# Side-chain replacements in a minibinder against a MoaD/ThiS family protein

The starting design is a 66-residue minibinder that lays two helices against a bacterial MoaD/ThiS family protein.

Target sequence: MKVNFYATYRPIVGGKTIDFDVDHGLTVHQLVEAIIARFPAMRREMLDEHGQIYSHVHIFVNGRDACYLDHGMETVIQAEDTLNIFPPVGGG

Starting design: PPGLIPTEQERAAQLRANYQDAADYIQEQIRDLGALMRRDGASERDIRILALAKRMFAEFLRMANQ

Backbone model:
């Protein structure tokens, strides 16, 4: 599974595209947990103190922001799907 | 002499380039969503998705040009 990181996230993960070895479906939230397991500094960027993904972090599944998909962050993604992850936009 | 350590100006330029890549990706999604809306009709959700994407594009482009 390929995950693309943008803007201020790139120095944290050390590149644009990070490959995650998954051979089965997982939710967007489960992928975020895998990201944090590999890059602990991403936790404060992506999860609040209760373990919920910040609404202002944008995770695109095959070109669509997950927050607008029917299942949100519980959307099941497959190994062939492409994810693009963006930090919050201005206005805070 | 830290020839391998980027200067503050080089680091800022790299960050601007990274923001430009983000803007380019979002612009492509705006184009793709527009084409789908013309083909299939625009839902209320599609309109909100497009509005967010345009805001993301504008902000990433602004950061790329600072």
């Amino acid at each position: 599974m390929k995950v693309n990181f943008y803007a201020t996230y790139r120095p944290i993960v050390g590149g644009k595209t990070i490959d995650f070895d998954v051979d089965h479906g997982l939710t967007v939230h489960q992928l975020v947990e895998a990201i944090i397991a590999r890059f602990p500094a991403m936790r404060r960027e992506m999860l609040d103190e209760h373990g919920q993904i910040y609404s202002h972090v944008h995770i695109f599944v095959n070109g669509r922001d997950a927050c607008y998909l029917d299942h949100g962050m519980e959307t099941v993604i497959q190994a062939e799907d492409t994810l693009n992850i963006f930090p919050p936009v201005g206005g805070g | 002499p830290p020839g391998l350590i980027p200067t503050e100006q080089e680091r800022a330029a790299q960050l601007r380039a990274n923001y430009q890549d983000a803007a380019d990706y979002i612009q492509e999604q705006i184009r793709d969503l527009g084409a789908l809306m013309r083909r299939d009709g625009a839902s209320e959700r599609d309109i909100r998705i497009l509005a967010l994407a345009k805001r993301m594009f504008a902000e990433f482009l602004r950061m790329a040009n600072q």

The binder's first helix runs past target Ala7, Thr8 and Arg10 and across the strand residues Tyr6, Phe60 and Phe86. Its second helix shares that aromatic patch and reaches target Tyr68, Asp70 and Val89. All structures and outcomes here are computed predictions, not measurements.

Each trial makes one replacement in the binder and compares it with the reference, the best design so far, initially the starting design.

## Trial 1

Problem: Does the aspartate 21 to valine variant show enhanced predicted affinity over the reference?

Solution: No, greatly diminished. Asp21, in the first helix, rests against target Arg10 and forms a salt bridge with it. Valine cannot pair with that positive charge, which may explain why the variant has no reliable pose.

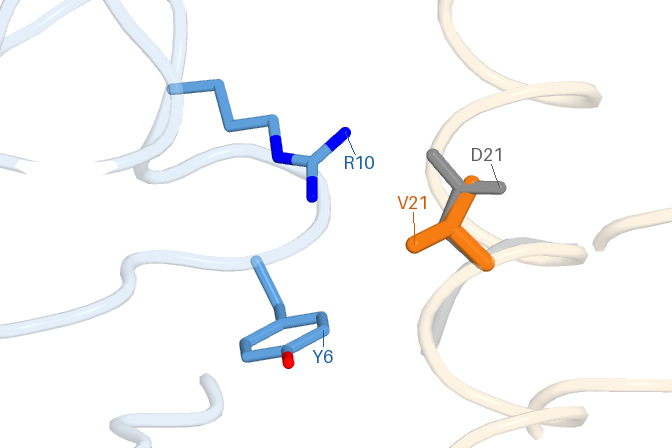
Aspartate 21 to valine beside target Tyr6 and Arg10, with the old side chain gray, the new one orange and target residues blue. The close-ups each come from a single predicted structure, whose polar contacts are dashed; the text follows the consensus of the predictions, so the two can differ.

## Trial 2

Problem: Would the aspartate 21 to asparagine variant outcompete the reference for the target?

Solution: No, it is predicted to lose by a wide margin, and its placement is uncertain. Asparagine keeps aspartate's approximate size but is neutral, suggesting that the charge facing target Arg10 is what matters.

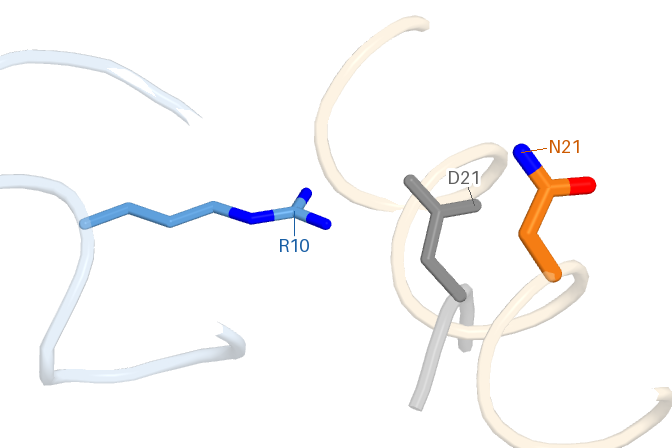
Aspartate 21 to asparagine, with target Arg10.

## Trial 3

Problem: For tyrosine 25 to serine, in which direction does predicted binding move, if at all?

Solution: Downward. Tyr25, in the first helix, lies against target Tyr6, Phe60, Asn84 and Phe86 and hydrogen bonds to Asn84. Serine touches and hydrogen bonds to Tyr6 alone. Binder Ile49 and Leu52 gain contacts with target Arg64 and Asp65, respectively, but apparently cannot make up for the missing ring.

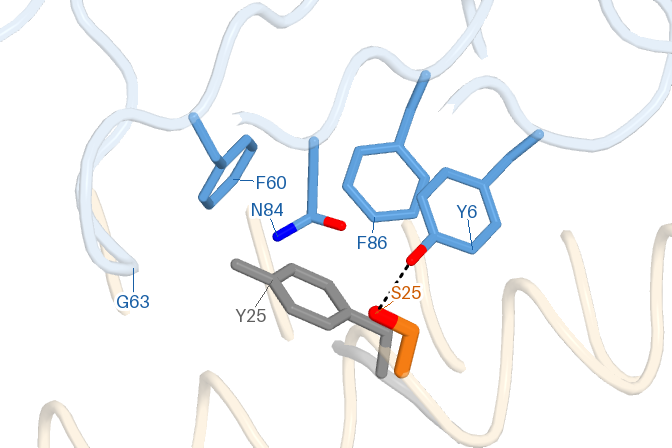
Tyrosine 25 to serine, with target Tyr6, Phe60, Asn84 and Phe86.

## Trial 4

Problem: What is the expected effect of arginine 45 to glutamate on binding?

Solution: It is expected to diminish binding. Arg45, in the second helix, forms a salt bridge with target Asp70. Glutamate leans on target Tyr68 instead, and probably suffers from losing the bridge and bringing like charges near each other.

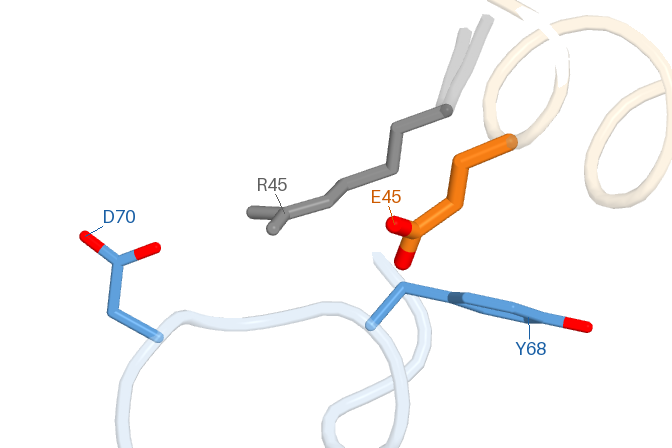
Arginine 45 to glutamate, with target Tyr68 and Asp70.

## Trial 5

Problem: Does leucine 33 to tyrosine enhance predicted affinity over the reference?

Solution: No, it is comparable, and the reference stays. Leu33, in the first helix, only grazes target Arg64. The longer tyrosine settles against it, but binder Leu15 loses contact with target Thr8, so gain and loss may cancel.

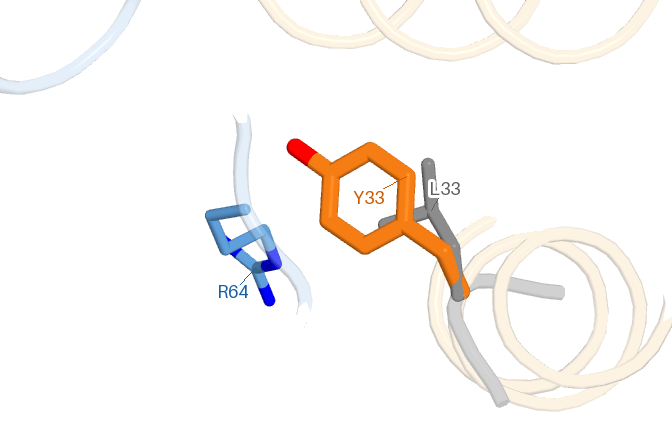
Leucine 33 to tyrosine, with target Arg64.

## Trial 6

Problem: Would the alanine 22 to leucine variant outcompete the reference?

Solution: No, it is predicted to lose heavily. Ala22, in the first helix, tucks its methyl group against target Tyr6 and Phe86. Leucine yields no dependable pose, plausibly because those rings leave little room.

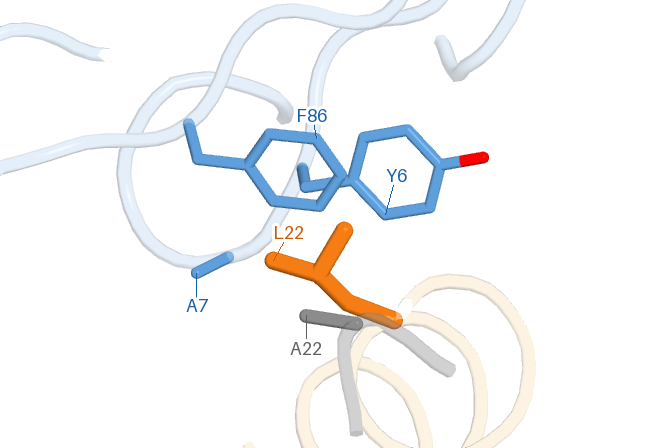
Alanine 22 to leucine, laid onto the reference's pose, with target Tyr6, Ala7 and Phe86.

## Trial 7

Problem: For binder phenylalanine 60 to aspartate, what is the direction of any predicted change in binding?

Solution: Sharply downward. The binder's Phe60, in the second helix, covers target Phe86 and Val89. With aspartate, the binder cannot be placed with confidence. A short, charged side chain is probably a poor partner for this nonpolar surface.

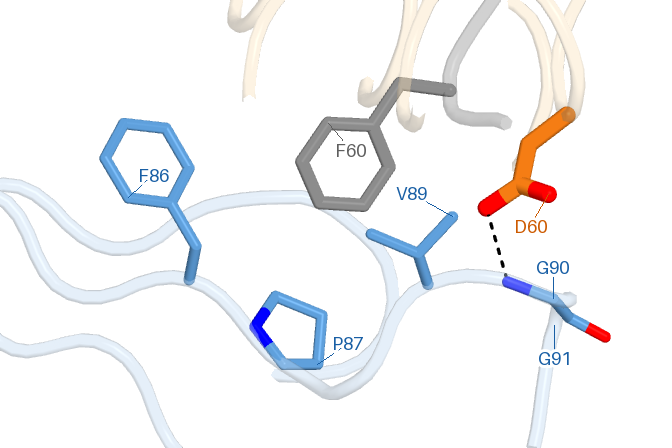
Binder phenylalanine 60 to aspartate, with target Phe86, Pro87 and Val89.

## Trial 8

Problem: How is alanine 22 to glutamate expected to affect binding?

Solution: It is expected to diminish binding greatly. Alanine's fit against target Tyr6 and Phe86 gives way to an uncertain pose. Although target Arg10 is nearby, glutamate likely forces both bulk and charge into a tight aromatic site.

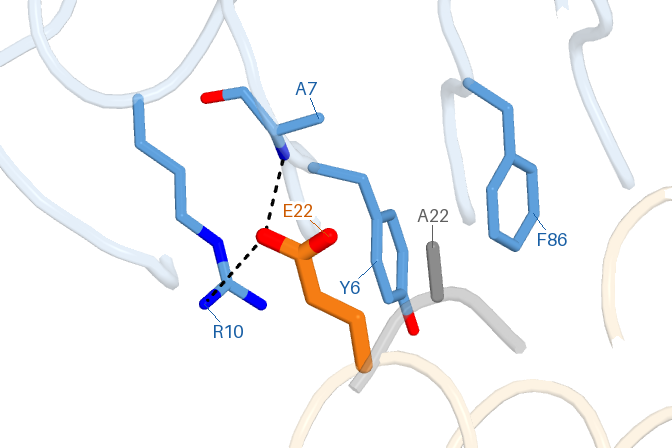
Alanine 22 to glutamate, with target Tyr6, Ala7, Arg10 and Phe86.

## Trial 9

Problem: Does the alanine 22 to tryptophan variant show enhanced predicted affinity?

Solution: No, greatly diminished. Tryptophan could in principle stack with target Tyr6 and Phe86, yet no trustworthy pose emerges. Aliphatic, acidic and aromatic replacements all fare badly here, pointing to size as the shared difficulty.

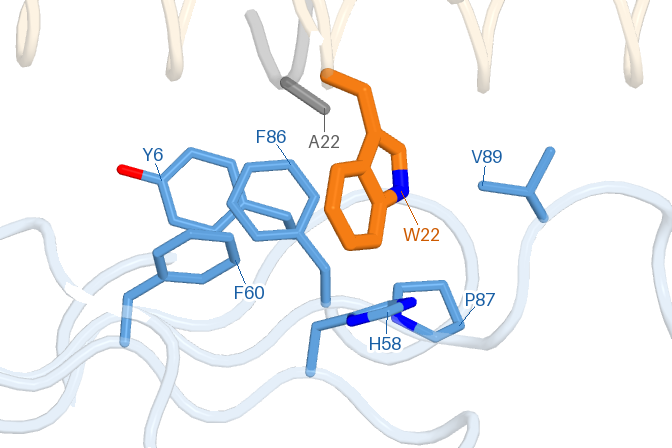
Alanine 22 to tryptophan, with target Tyr6, His58, Phe60 and Phe86.

## Trial 10

Problem: Would the methionine 56 to tyrosine variant outcompete the reference?

Solution: No, it is predicted to fall far behind. Met56, in the second helix, nestles among target His58, Phe60, Phe86 and Val89. The tyrosine variant has no convincing placement, perhaps because a rigid ring cannot follow this surface as flexible methionine does.

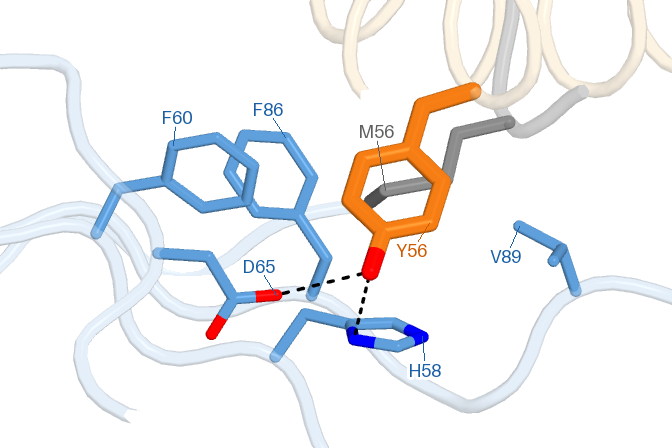
Methionine 56 to tyrosine, with target His58, Phe60, Phe86 and Val89.

## Trial 11

Problem: For methionine 56 to tryptophan, which way does predicted binding move, if at all?

Solution: Steeply downward. Tryptophan keeps contact with target His58 and Phe60 but loses Phe86 and Val89, while binder Leu52 parts from His58. As with tyrosine, a bulky ring seems to fit poorly.

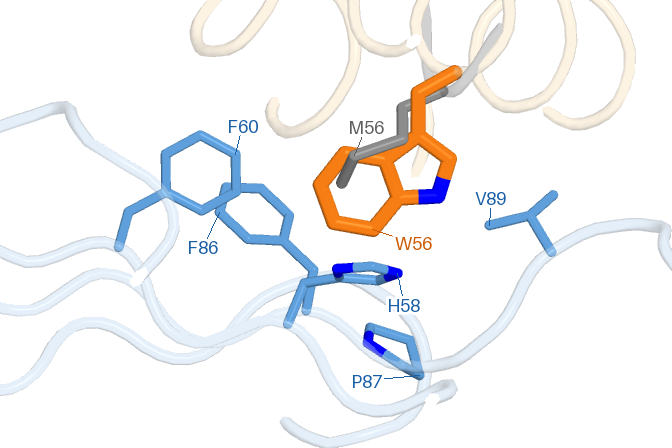
Methionine 56 to tryptophan, with target His58, Phe60, Phe86 and Val89.

## Trial 12

Problem: What is the expected effect of isoleucine 49 to leucine on binding?

Solution: It is expected to enhance binding. Ile49, in the second helix, touches target Tyr68, whereas leucine also reaches Arg64. Binder Gln29 and Leu52 gain contacts with target Gly63 and Asp65, respectively. Moving the side chain's branch outward may allow a closer fit. The Leu49 variant becomes the reference.

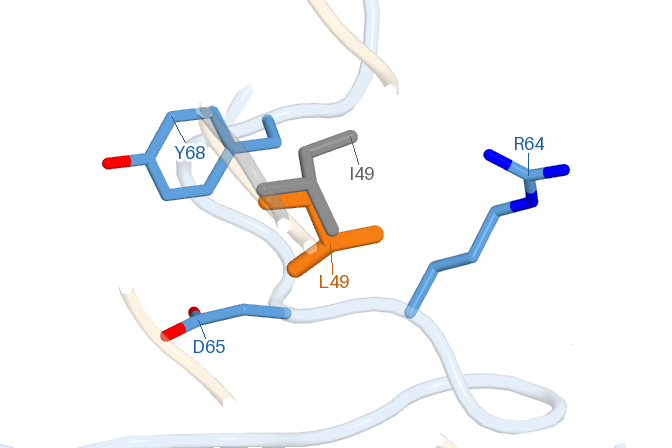
Isoleucine 49 to leucine, with target Arg64, Asp65 and Tyr68.

## Trial 13

Problem: Does arginine 48 to tryptophan enhance predicted affinity over the reference?

Solution: No, it diminishes it. In the reference, Arg48 of the second helix lies against target Tyr68, while tryptophan finds no consistent partner. Binder Arg45 gains a hydrogen bond to the Tyr68 backbone, apparently too little to offset the lost packing.

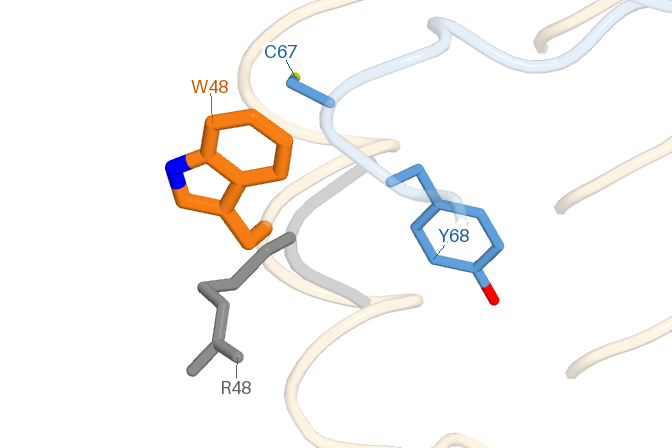
Arginine 48 to tryptophan, with target Cys67 and Tyr68.

## Trial 14

Problem: Would the leucine 49 to glutamate variant outcompete the reference?

Solution: Yes, it is predicted to. Glutamate keeps leucine's contacts with target Arg64 and Tyr68 and adds a salt bridge to Arg64, a likely source of the gain. Binder Tyr25 and Gln29 also pick up contact with target Phe60, and binder Arg45 hydrogen bonds to the Tyr68 backbone, though binder Leu52 leaves target Asp65. The Glu49 variant becomes the reference.

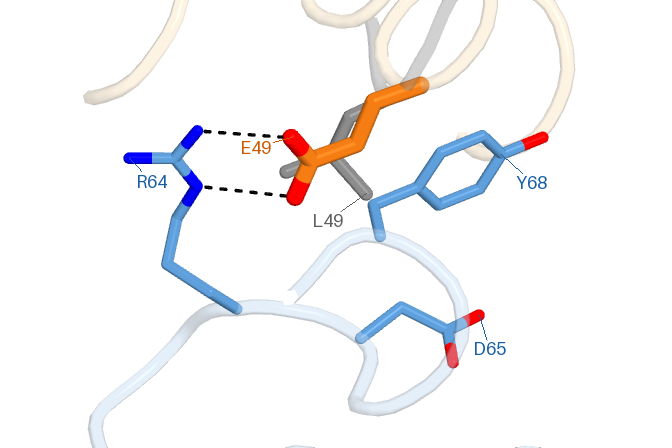
Leucine 49 to glutamate, with target Arg64, Asp65 and Tyr68.

## Trial 15

Problem: For aspartate 21 to leucine, what is the direction of any predicted change in binding?

Solution: Downward. Leucine gives up the salt bridge and merely brushes target Tyr6 and Arg10. This again suggests that the position needs a negative charge.

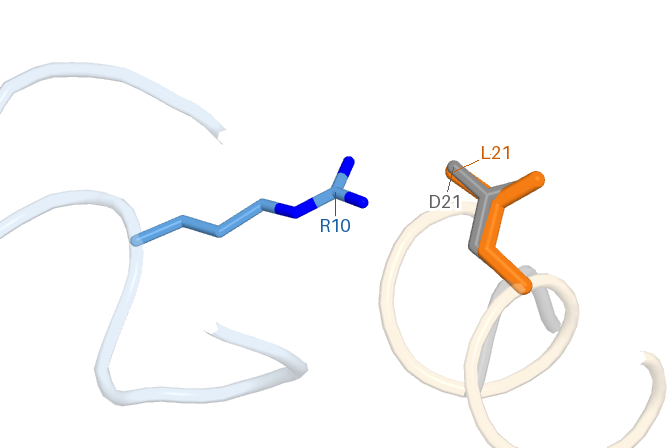
Aspartate 21 to leucine, with target Arg10.

## Trial 16

Problem: How is tyrosine 19 to leucine expected to affect binding?

Solution: It is expected to diminish binding. Tyr19, in the first helix, covers target loop residues Ala7 and Thr8, while leucine scarcely reaches Ala7. Binder Leu15 also loses Thr8, and binder Arg45 loses its hydrogen bond to target Tyr68. The larger ring may help seat the binder.

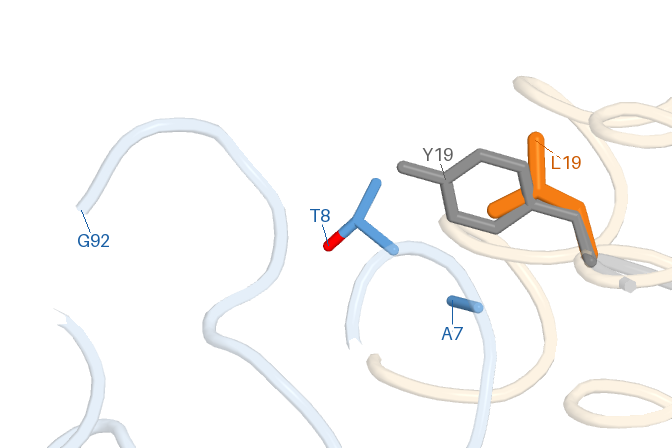
Tyrosine 19 to leucine, with target Ala7, Thr8 and Gly92.

## Trial 17

Problem: Does the arginine 48 to phenylalanine variant show enhanced predicted affinity?

Solution: No, it is comparable, so Arg48 stays. Phenylalanine preserves the contact with target Tyr68 that tryptophan loses, suggesting that packing matters more here than positive charge.

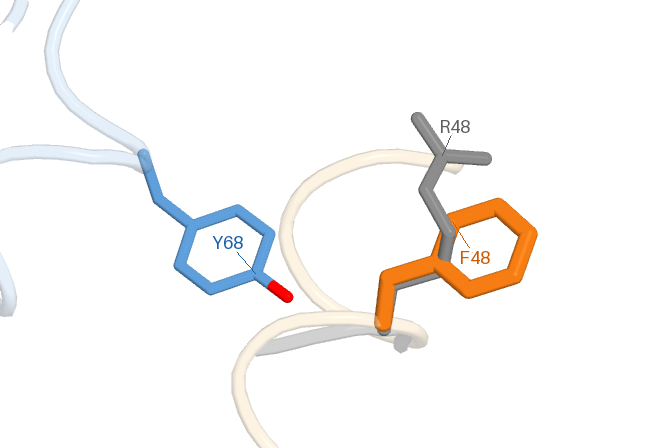
Arginine 48 to phenylalanine, with target Tyr68.

## Trial 18

Problem: Would the leucine 36 to phenylalanine variant outcompete the reference?

Solution: Plausibly not; they are predicted to be evenly matched, and Leu36 stays. Either side chain at this first-helix position only skims target Arg64, so the ring seems to add little.

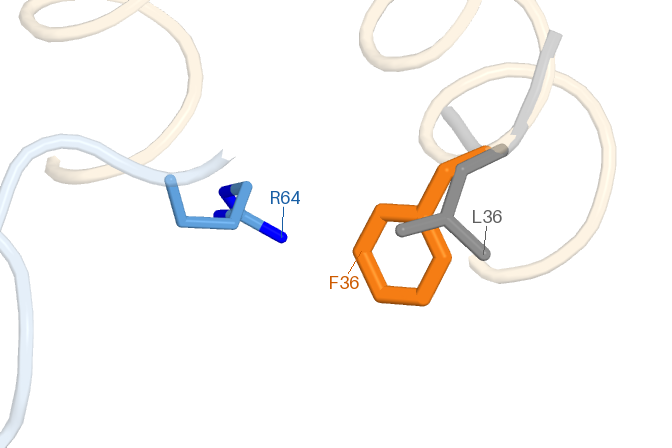
Leucine 36 to phenylalanine, with target Arg64.

## Trial 19

Problem: For aspartate 21 to tyrosine, which way does predicted binding move, if at all?

Solution: Sharply downward. Tyrosine still lies against target Arg10 but forms no salt bridge. Contact alone apparently cannot substitute for the charge pair.

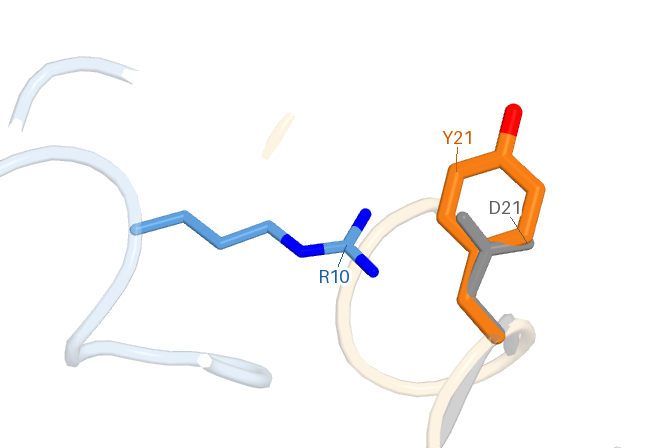
Aspartate 21 to tyrosine, with target Arg10.

## The best design and what the target wants

The best design is the trial 14 variant, which differs from the start only by isoleucine 49 to glutamate and is predicted to bind far better.

Final design: PPGLIPTEQERAAQLRANYQDAADYIQEQIRDLGALMRRDGASERDIRELALAKRMFAEFLRMANQ

Its interface is modelled with confidence, and binder Asp46 joins Glu49 in forming salt bridges with target Arg64.

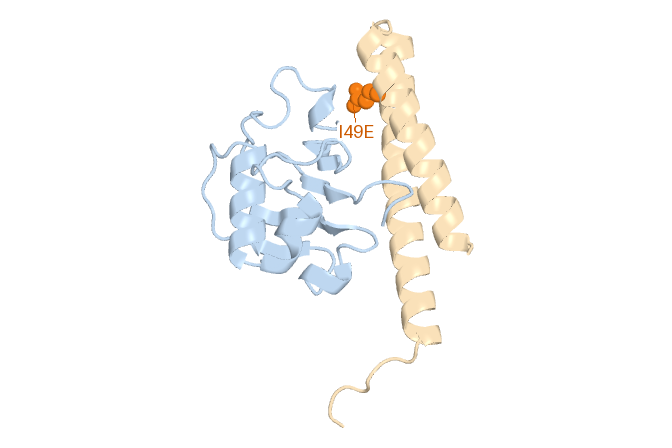
The whole final complex, with the target pale blue, the binder pale orange and the isoleucine 49 to glutamate replacement as orange spheres.

The predictions favor a closely fitted, largely nonpolar core over target Tyr6, Phe60, Phe86 and Val89. On the binder, that means a tiny Ala22, a flexible Met56 and aromatic rings at Tyr25 and Phe60, with Tyr19 covering the neighboring loop. Around the core they favor complementary charges: binder Asp21 facing target Arg10, binder Arg45 facing target Asp70, and binder Glu49 facing target Arg64.

Binder position 48 accepts arginine or phenylalanine against target Tyr68, while the rings tried at 33 and 36 bring no predicted benefit. The predictions argue against enlarging Ala22, placing bulky rings at 56 or tryptophan at 48, removing the rings at 19, 25 or 60, neutralizing Asp21, and reversing the charge of Arg45.